# Reading a Binder Against a Nif11 Family Protein, One Mutation at a Time

The target is a Nif11 family protein from Aerosakkonema funiforme, possibly one domain of it. The binder is a 94-residue miniprotein. Every structure here is modelled, and every verdict is a computed change in binding; nothing was measured.

Target sequence: MSRESLEQFKEVLLKYTTLQERLKATADTESFVKLAVKLGEESGYSFTAEEVKEALQEETERLAKPPTIEDVVARFKIVVNYY

Starting binder sequence: SVEIKIADLQFFDENDKLVVRATLTRTKNDDGTVTYSVDIEPSDDFDDEEVIVEVKFVAIQMMKREFGMDDKSFSKAMKKLEFEKRIVRFIFRR

Backbone model:
Amino acid sequence: MSRESLEQFKEVLLKYTTLQERLKATADTESFVKLAVKLGEESGYSFTAEEVKEALQEETERLAKPPTIEDVVARFKIVVNYY
Amino acid sequence: SVEIKIADLQFFDENDKLVVRATLTRTKNDDGTVTYSVDIEPSDDFDDEEVIVEVKFVAIQMMKREFGMDDKSFSKAMKKLEFEKRIVRFIFRR
Repeated sequence: MSRESLEQFKEVLLKYTTLQERLKATADTESFVKLAVKLGEESGYSFTAEEVKEALQEETERLAKPPTIEDVVARFKIVVNYY
Repeated sequence: SVEIKIADLQFFDENDKLVVRATLTRTKNDDGTVTYSVDIEPSDDFDDEEVIVEVKFVAIQMMKREFGMDDKSFSKAMKKLEFEKRIVRFIFRR
């Protein structure tokens, strides 16, 4: 079991945009987990599908509700041009 | 194909610098279905991936509130964005 290996792999992900985009292109948890494990193994890291699922679930539990337009307007000036 | 651009959103930071542009499009497909899409163009030096996902949430909510996006399309888009937000936080959260 190596959550340390997974965390080291996440540092690699920050360096390589191609890996980021491949992971973002996945459509569901199963596809994401399979790809993450494959990429980890190719990069020399030892972590399991279960460890990836747990880490992804932790992010889900920490997510706030989707931001509303009002939430974003408080942080940005927004100009809307209608066609 | 019938593609209609419906709005262009420009997001500016506190220094009045444009950081993200989003173009909202409604397309009537040949099979009679309607597709809503968002094209996101961050400025070259803007790399905050969580904000980019938040812009997508705003665009989808605007399509629902102002441009007639149906409940099924809205739910599908929101679920996709919720998953994308999980991925972005997995990758970029330290």

The starting design sits on the target in three pieces. Its first strand runs along the target's strand from Lys77 to Tyr83, joined backbone to backbone through binder residues Ile6, Asp8, Gln10 and Phe12. Its first helix places Phe57, Val58 and Gln61 over the target's Pro67 and Ile69, with Glu49 and Glu54 forming salt bridges to the target's Lys24 and Arg75. Its second helix lays Ile87, Phe90, Ile91 and Phe92 against the target's helices, around Leu13, Gln20, Phe32 and Leu56. This design is the first parent. Each variant is compared with the current parent and replaces it only if predicted to bind better.

## 1. Phenylalanine 92 to isoleucine

Phe92, on the binder's second helix, rests on the target's Leu14 and Gln20. Claim: the phenylalanine 92 to isoleucine variant is predicted to be a better binder than the parent. Agree or disagree?

Disagree; it is predicted to bind worse, and the parent stays. Ile92 only grazes Leu14 and loses Gln20. The likely reason is size: isoleucine offers less surface than the aromatic ring it replaces.

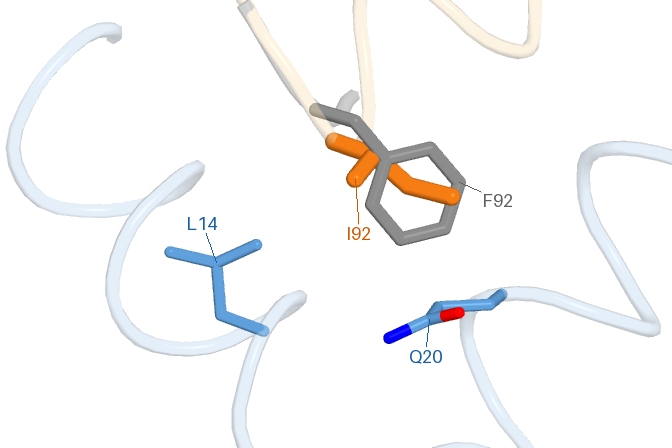
Close-up of phenylalanine 92 to isoleucine, with the old side chain gray, the new one orange and the target's Leu14 and Gln20 blue. Throughout, dashed lines are the polar contacts of just the one model drawn; some don't hold up in repeat predictions, and the text doesn't count them.

## 2. Lysine 5 to arginine, isoleucine 91 to lysine

Lys5, on the first strand, lies against the target's Tyr83. Ile91, on the second helix, covers Leu13 and Gln20. Is this pair of mutations a predicted gain in affinity?

No, predicted affinity falls sharply, and the parent stays. Neither new side chain settles into a position the model is sure of. A charged lysine probably suits the greasy surface of Leu13 poorly, though the two mutations cannot be separated.

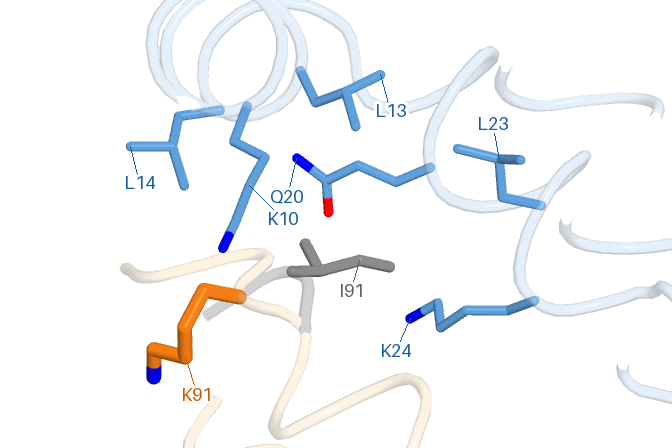
Close-up of isoleucine 91 to lysine, with the target's Lys10, Leu13, Leu14, Gln20, Leu23 and Lys24.

## 3. Isoleucine 87 to tryptophan

Ile87, on the second helix, nestles among the target's Leu23, Lys24 and Phe32. Would you be so kind as to tell me whether the isoleucine 87 to tryptophan variant is predicted to bind more tightly or more loosely than the parent?

Far more loosely, unfortunately, so the parent stays. Trp87 still meets Lys24 and Phe32 but not Leu23. Nearby, Arg86 loses its hydrogen bond to Thr60 and Arg89 its salt bridge with Glu59. The large ring system is probably too bulky here, disturbing its neighbors.

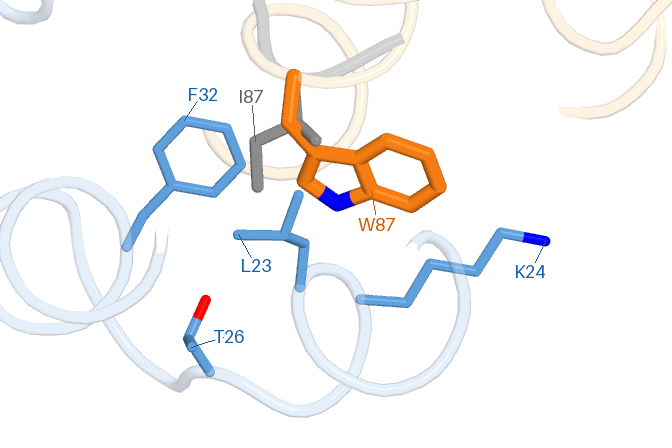
Close-up of isoleucine 87 to tryptophan, with the target's Leu23, Lys24, Thr26 and Phe32.

## 4. Isoleucine 87 to leucine

The same Ile87, touching the target's Leu23, Lys24 and Phe32, now changes to a residue of equal size. Could you possibly give me your verdict on isoleucine 87 to leucine: a predicted help, a hindrance, or neither?

A large hindrance, by prediction, and the parent stays. Leu87 keeps only Phe32. Since leucine is just as greasy and no larger, the likely culprit is shape: its side chain branches farther from the backbone.

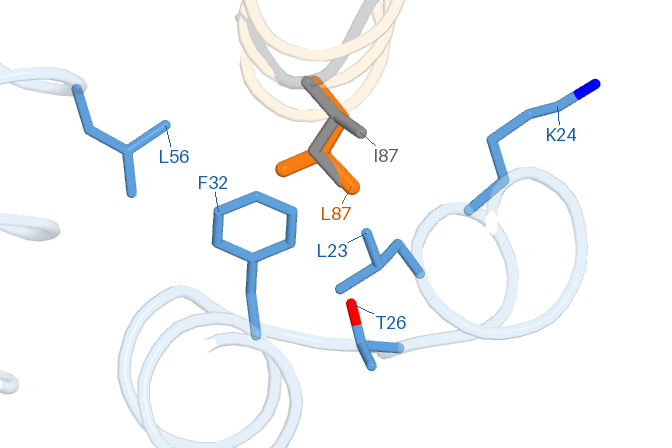
Close-up of isoleucine 87 to leucine, with the target's Leu23, Lys24, Thr26, Phe32 and Leu56.

## 5. Glutamate 66 to alanine, arginine 94 to tyrosine

Glu66, on the first helix, hydrogen-bonds to the target's Tyr82. Arg94, at the chain's end, has no lasting contact. I would like to ask, if you don't mind, whether this pair is bad news for predicted binding.

Yes, it's bad news: binding is predicted to be worse, and the parent stays. Ala66 reaches nothing, while the backbone of Tyr94 gains a hydrogen bond to Arg62. Binder Arg93 also gains a salt bridge with Glu7, but Phe92 loses Leu14. The contacts pull both ways and do not show which mutation is to blame.

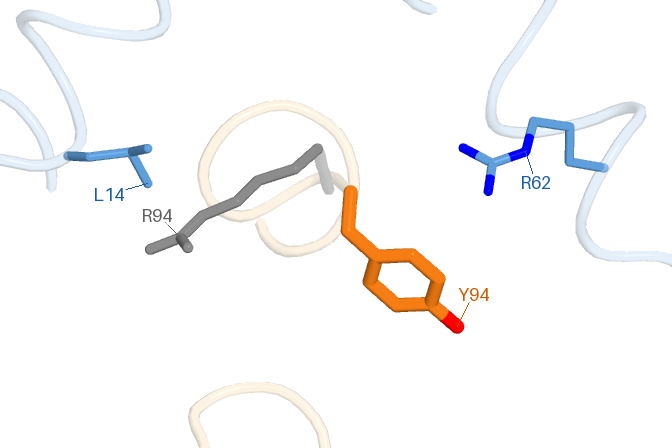
Close-up of arginine 94 to tyrosine, with the target's Leu14 and Arg62.

## 6. Aspartate 16 to tryptophan, phenylalanine 83 to asparagine

Asp16, in a loop, forms a salt bridge with the target's Lys77. Phe83, on the second helix, covers Ala27, Asp28 and Thr29. Claim: this variant is predicted to be a better binder than the parent. Agree or disagree?

Disagree; it is predicted to bind worse, and the parent stays. Trp16 lies on Lys77 without the salt bridge, and Asn83 merely brushes the residues Phe83 covered. A lost charge pair and a smaller, polar side chain may both contribute.

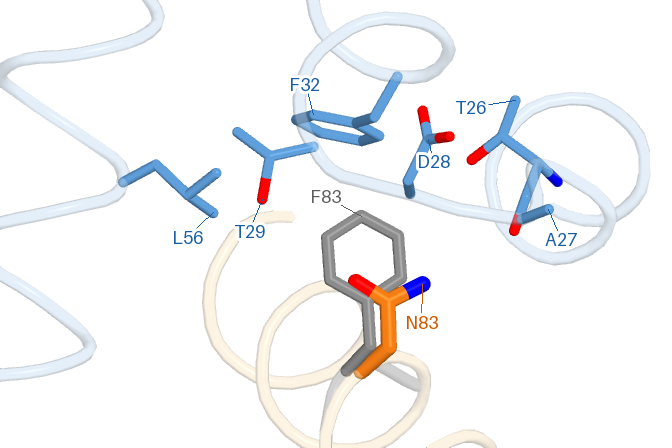
Close-up of phenylalanine 83 to asparagine, with the target's Thr26, Ala27, Asp28, Thr29, Phe32 and Leu56.

## 7. Arginine 86 to tryptophan

Arg86, on the second helix, rests on the target's Thr60 and hydrogen-bonds to it. Is arginine 86 to tryptophan a predicted gain-of-affinity substitution?

No, it greatly reduces predicted affinity, and the parent stays. Trp86 moves onto Leu56 and Glu59 and gives up Thr60 entirely. The new contacts apparently do not repay the cost of fitting so bulky a side chain.

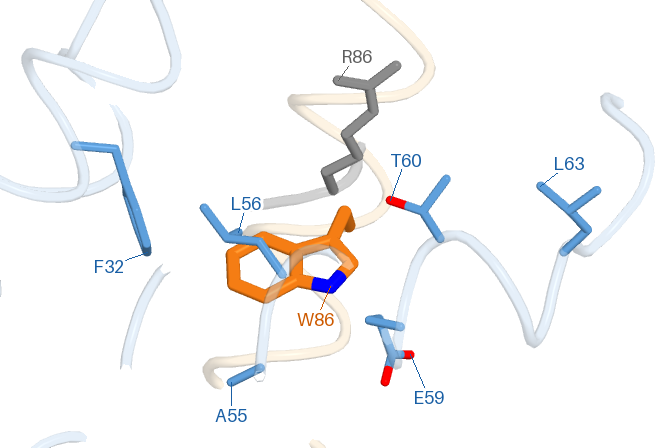
Close-up of arginine 86 to tryptophan, with the target's Phe32, Ala55, Leu56, Glu59, Thr60 and Leu63.

## 8. Glutamate 49 to leucine, glutamate 54 to asparagine

Both residues are on the first helix. Glu49 forms a salt bridge with the target's Lys24; Glu54 forms one with Arg75 and also touches Pro67. Would you kindly say whether this variant is predicted to bind more tightly or more loosely than the parent?

Much more loosely, and the parent stays. Leu49 only skims Gln20, while Asn54 settles on Val72. Two negative charges that faced positive target residues are gone, which probably matters, though their shares cannot be told apart.

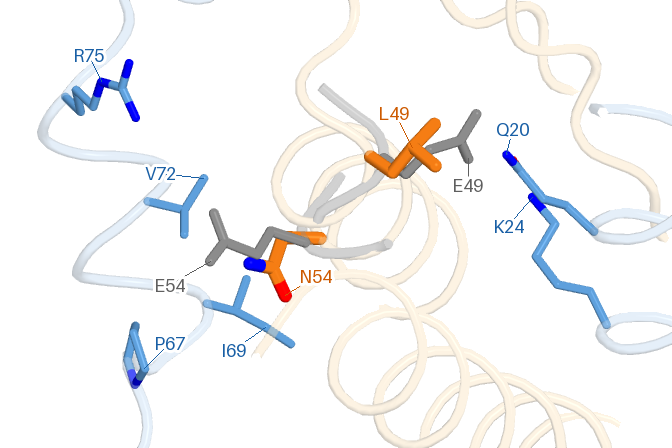
Close-up of glutamate 54 to asparagine and glutamate 49 to leucine, with the target's Gln20, Lys24, Pro67, Ile69, Val72 and Arg75.

## 9. Isoleucine 91 to valine, phenylalanine 92 to glutamate

Ile91 covers the target's Leu13 and Gln20; its neighbor Phe92 covers Leu14 and Gln20. Could you possibly give me your verdict on this pair: a predicted help, a hindrance, or neither?

A hindrance, by prediction, and the parent stays. Val91 touches Gln20, Leu23 and Lys24, and Glu92 gains a salt bridge with Lys24. That new charge pair seems not to make up for the lost greasy contact with Leu13 and Leu14.

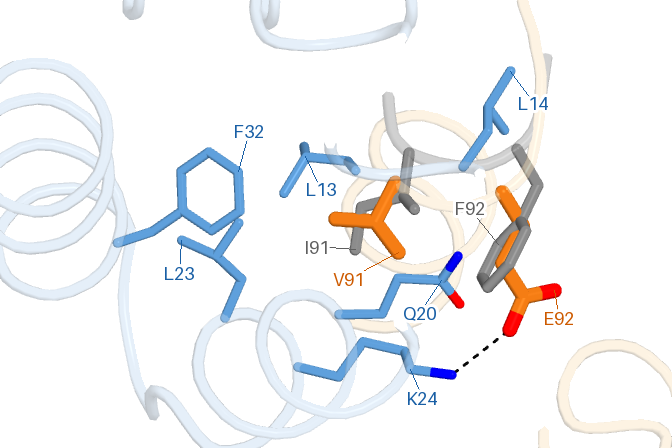
Close-up of isoleucine 91 to valine and phenylalanine 92 to glutamate, with the target's Leu13, Leu14, Gln20, Leu23, Lys24 and Phe32.

## 10. Glutamate 66 to methionine

Glu66 hydrogen-bonds to the target's Tyr82. May I ask whether glutamate 66 to methionine is bad news for predicted binding?

No, neither good nor bad: predicted binding is about the same, and the parent stays. Met66 lies against Tyr82 instead of hydrogen-bonding to it. A greasy contact with the tyrosine ring may simply stand in for the polar one.

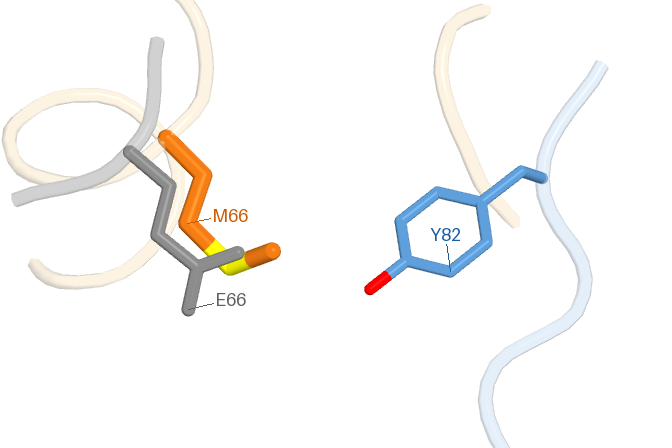
Close-up of glutamate 66 to methionine, with the target's Tyr82.

## 11. Arginine 94 to histidine

Arg94, at the chain's end, has no lasting contact with the target. Claim: the arginine 94 to histidine variant is predicted to be a better binder than the parent. Agree or disagree?

Disagree; it's predicted to be about equal, and the parent stays. His94 now touches Lys10 and Leu14, while Arg86 loses its hydrogen bond to Thr60. The gain and loss may offset each other, but the contacts do not settle it.

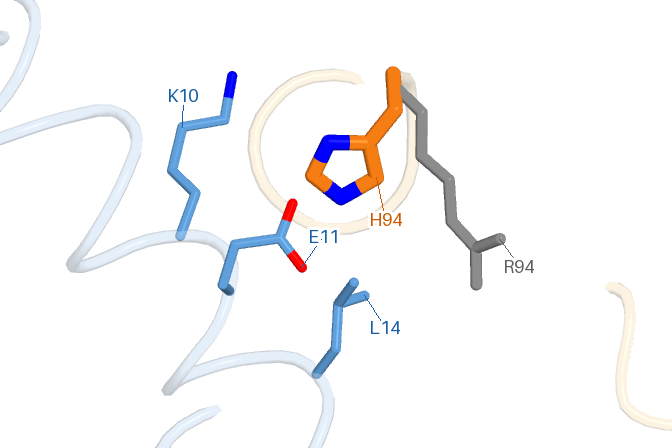
Close-up of arginine 94 to histidine, with the target's Lys10, Glu11 and Leu14.

## 12. Alanine 7 to valine, phenylalanine 83 to proline, phenylalanine 90 to leucine

Ala7, on the first strand, grazes the target's strand from Val80 to Tyr83. Phe83 covers Ala27, Asp28 and Thr29. Phe90 reaches Lys10, Phe32, Val52, Ala55 and Leu56, and its backbone hydrogen-bonds to Lys10. Is this trio a predicted gain in affinity?

No, predicted affinity drops sharply, and the parent stays. Val7 gains Tyr82, but Pro83 touches only Lys24, and Leu90 keeps just Phe32 and the backbone bond to Lys10. Losing two aromatic rings, one to a helix-disrupting proline, is a plausible cause; no single mutation can be blamed.

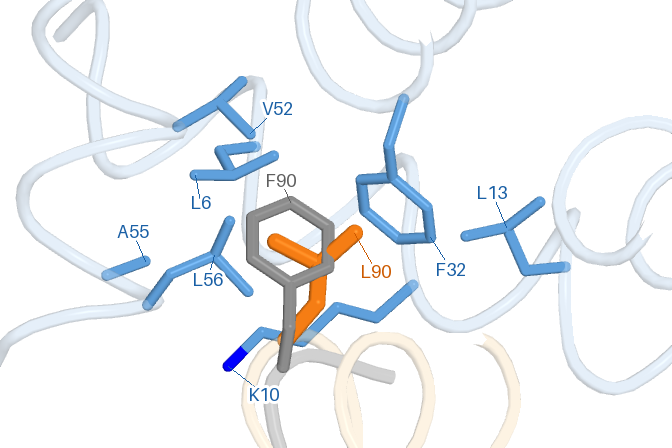
Close-up of phenylalanine 90 to leucine, with the target's Leu6, Lys10, Leu13, Phe32, Val52, Ala55 and Leu56.

## 13. Phenylalanine 12 to glutamate, valine 88 to glutamate

Phe12, on the first strand, covers the target's Lys77 and Val79 and pairs with Lys77 through its backbone. Val88, on the second helix, just grazes Lys24. Is this variant predicted to bind more tightly or more loosely than the parent, if you would be so kind?

More loosely, and the parent stays. Glu12 keeps the backbone pairing but loses the side-chain cover, and Glu88 finds no steady partner. Glu49 also loses its salt bridge with Lys24. Swapping a greasy ring for a charge likely hurts at Val79, though the pair is untested separately.

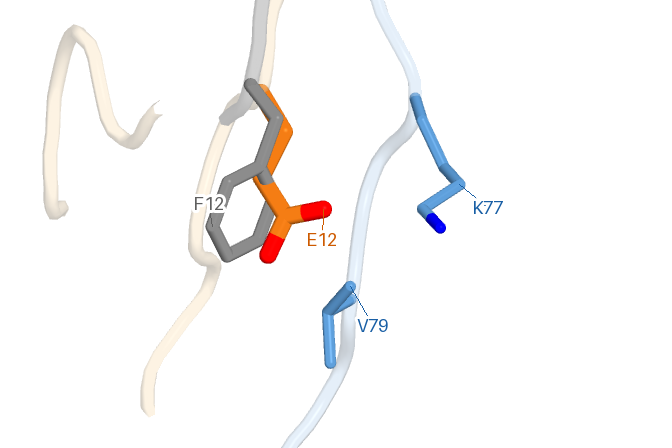
Close-up of phenylalanine 12 to glutamate, with the old binder laid onto the new pose and the target's Lys77 and Val79 drawn.

## 14. Arginine 86 to threonine

Arg86 again, resting on the target's Thr60 and hydrogen-bonded to it. Could you possibly give me your verdict on arginine 86 to threonine: a predicted help, a hindrance, or neither?

A help: it is predicted to bind better and becomes the new parent. Thr86 keeps a hydrogen bond to Thr60 and now lies on Leu56. A compact side chain that is part polar, part greasy probably suits this mixed spot.

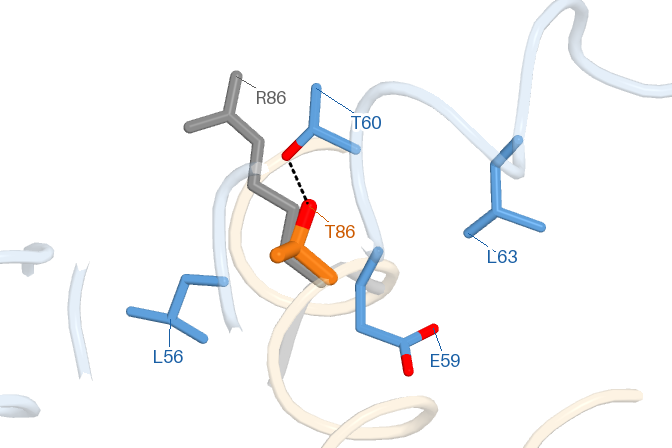
Close-up of arginine 86 to threonine, with the target's Leu56, Glu59, Thr60 and Leu63.

## 15. Isoleucine 6 to leucine, lysine 85 to tyrosine

Ile6, on the first strand, pairs with the target's Tyr83 through its backbone. Lys85, on the second helix, lies on Leu63. Might I ask whether this pair is bad news for predicted binding?

No, it's good news: predicted binding improves, and this variant becomes the parent. Leu6 keeps the same backbone pairing, while Tyr85 covers both Leu63 and Pro67. An aromatic ring is a natural partner for such greasy residues, but the mutations were not tested apart.

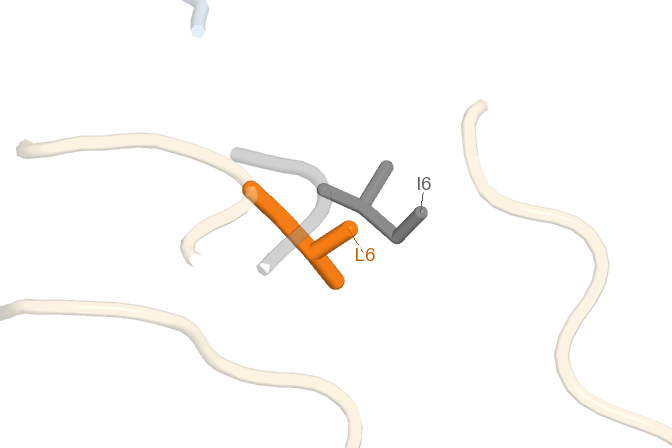
Close-up of isoleucine 6 to leucine, where no target residue is close enough to be drawn.

## 16. Methionine 62 to tryptophan, glutamate 82 to methionine, isoleucine 87 to valine

Met62, on the first helix, touches the target's Val80. On the second helix, Glu82 touches Pro66, and Ile87 touches Lys24 and Phe32. Claim: this variant is predicted to be a better binder than the parent. Agree or disagree?

Agree, it is predicted to bind better, and it becomes the parent. Trp62 spans Ile69 and Val80 and hydrogen-bonds to Tyr82; Met82 covers Leu63, Lys65 and Pro66; Val87 keeps Ile87's contacts. Added greasy surface probably helps, but credit cannot be divided among the three.

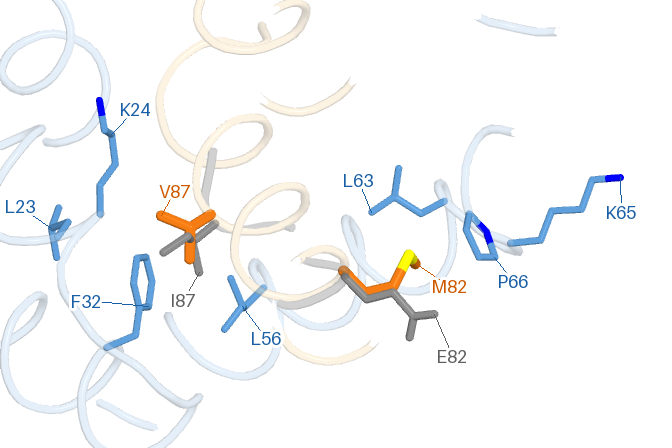
Close-up of isoleucine 87 to valine and glutamate 82 to methionine, with the target's Leu23, Lys24, Phe32, Leu56, Leu63, Lys65 and Pro66.

## 17. Aspartate 8 to valine, phenylalanine 12 to tryptophan, tyrosine 85 to phenylalanine

On the first strand, Asp8 pairs with the target's Asn81 through its backbone and touches Tyr83, while Phe12 pairs with Lys77 and covers Lys77 and Val79. Tyr85 lies on Leu63 and Pro67. Is this trio a predicted gain in affinity?

No, predicted affinity is about unchanged, and the parent stays. Val8 and Phe85 keep their predecessors' contacts, and Trp12 loses only Val79. With the backbone pairing and most of the greasy cover intact, little change is unsurprising.

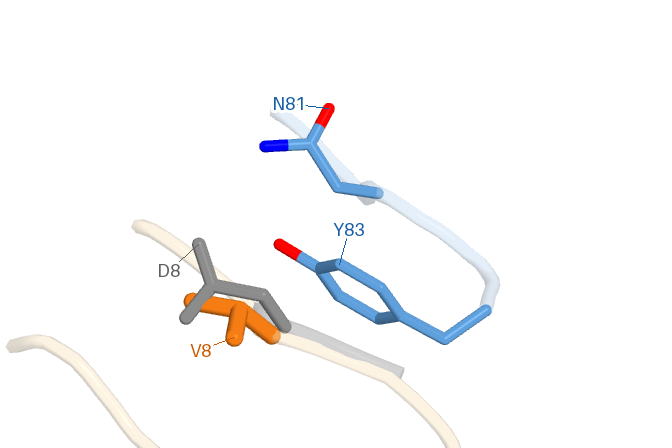
Close-up of aspartate 8 to valine, with the target's Asn81 and Tyr83.

## The best design and what the target wants

The best design overall is the parent that emerged from variant 16, predicted to bind far better than the starting design. It carries Leu6, Trp62, Met82, Tyr85, Thr86 and Val87.

Final binder sequence: SVEIKLADLQFFDENDKLVVRATLTRTKNDDGTVTYSVDIEPSDDFDDEEVIVEVKFVAIQWMKREFGMDDKSFSKAMKKLMFEYTVVRFIFRR

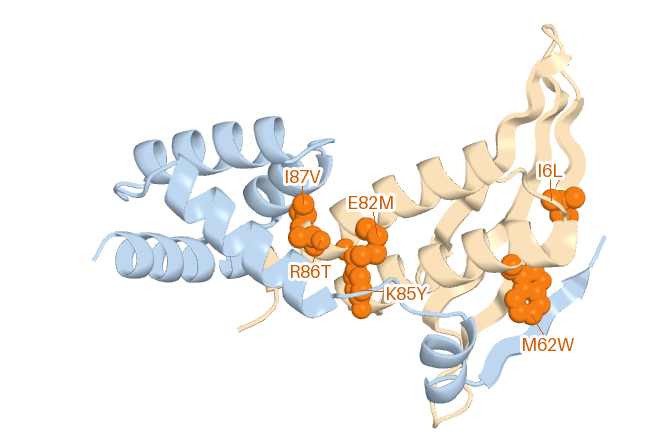
The whole final complex, with the target pale blue, the binder pale orange and the side chains that differ from the start shown as orange spheres.

The predictions favor a binder whose first strand pairs with the target's strand from Lys77 to Tyr83. There the backbone does much of the holding, and position 12 seems to prefer an aromatic residue to a charge.

On the second helix, position 87 asks for a compact side chain branched next to the backbone: isoleucine and valine serve, while leucine and tryptophan fare far worse. Position 92 favors phenylalanine. Positions 83, 90 and 91 appear to want their original greasy residues, though their replacements were always tested in company. Position 86 favors small threonine over arginine, and tryptophan is to be avoided. Positions 82 and 85 seem to welcome greasy or aromatic cover over Leu63 and the nearby prolines, again on joint evidence.

On the first helix, a tryptophan at position 62 is promising but not proven alone. Keeping acids at 49 and 54, opposite Lys24 and Arg75, looks prudent. Position 66 tolerates methionine, and position 94 tolerates histidine. Above all, the predictions advise against placing charge on the greasy patches or bulk where the fit is close.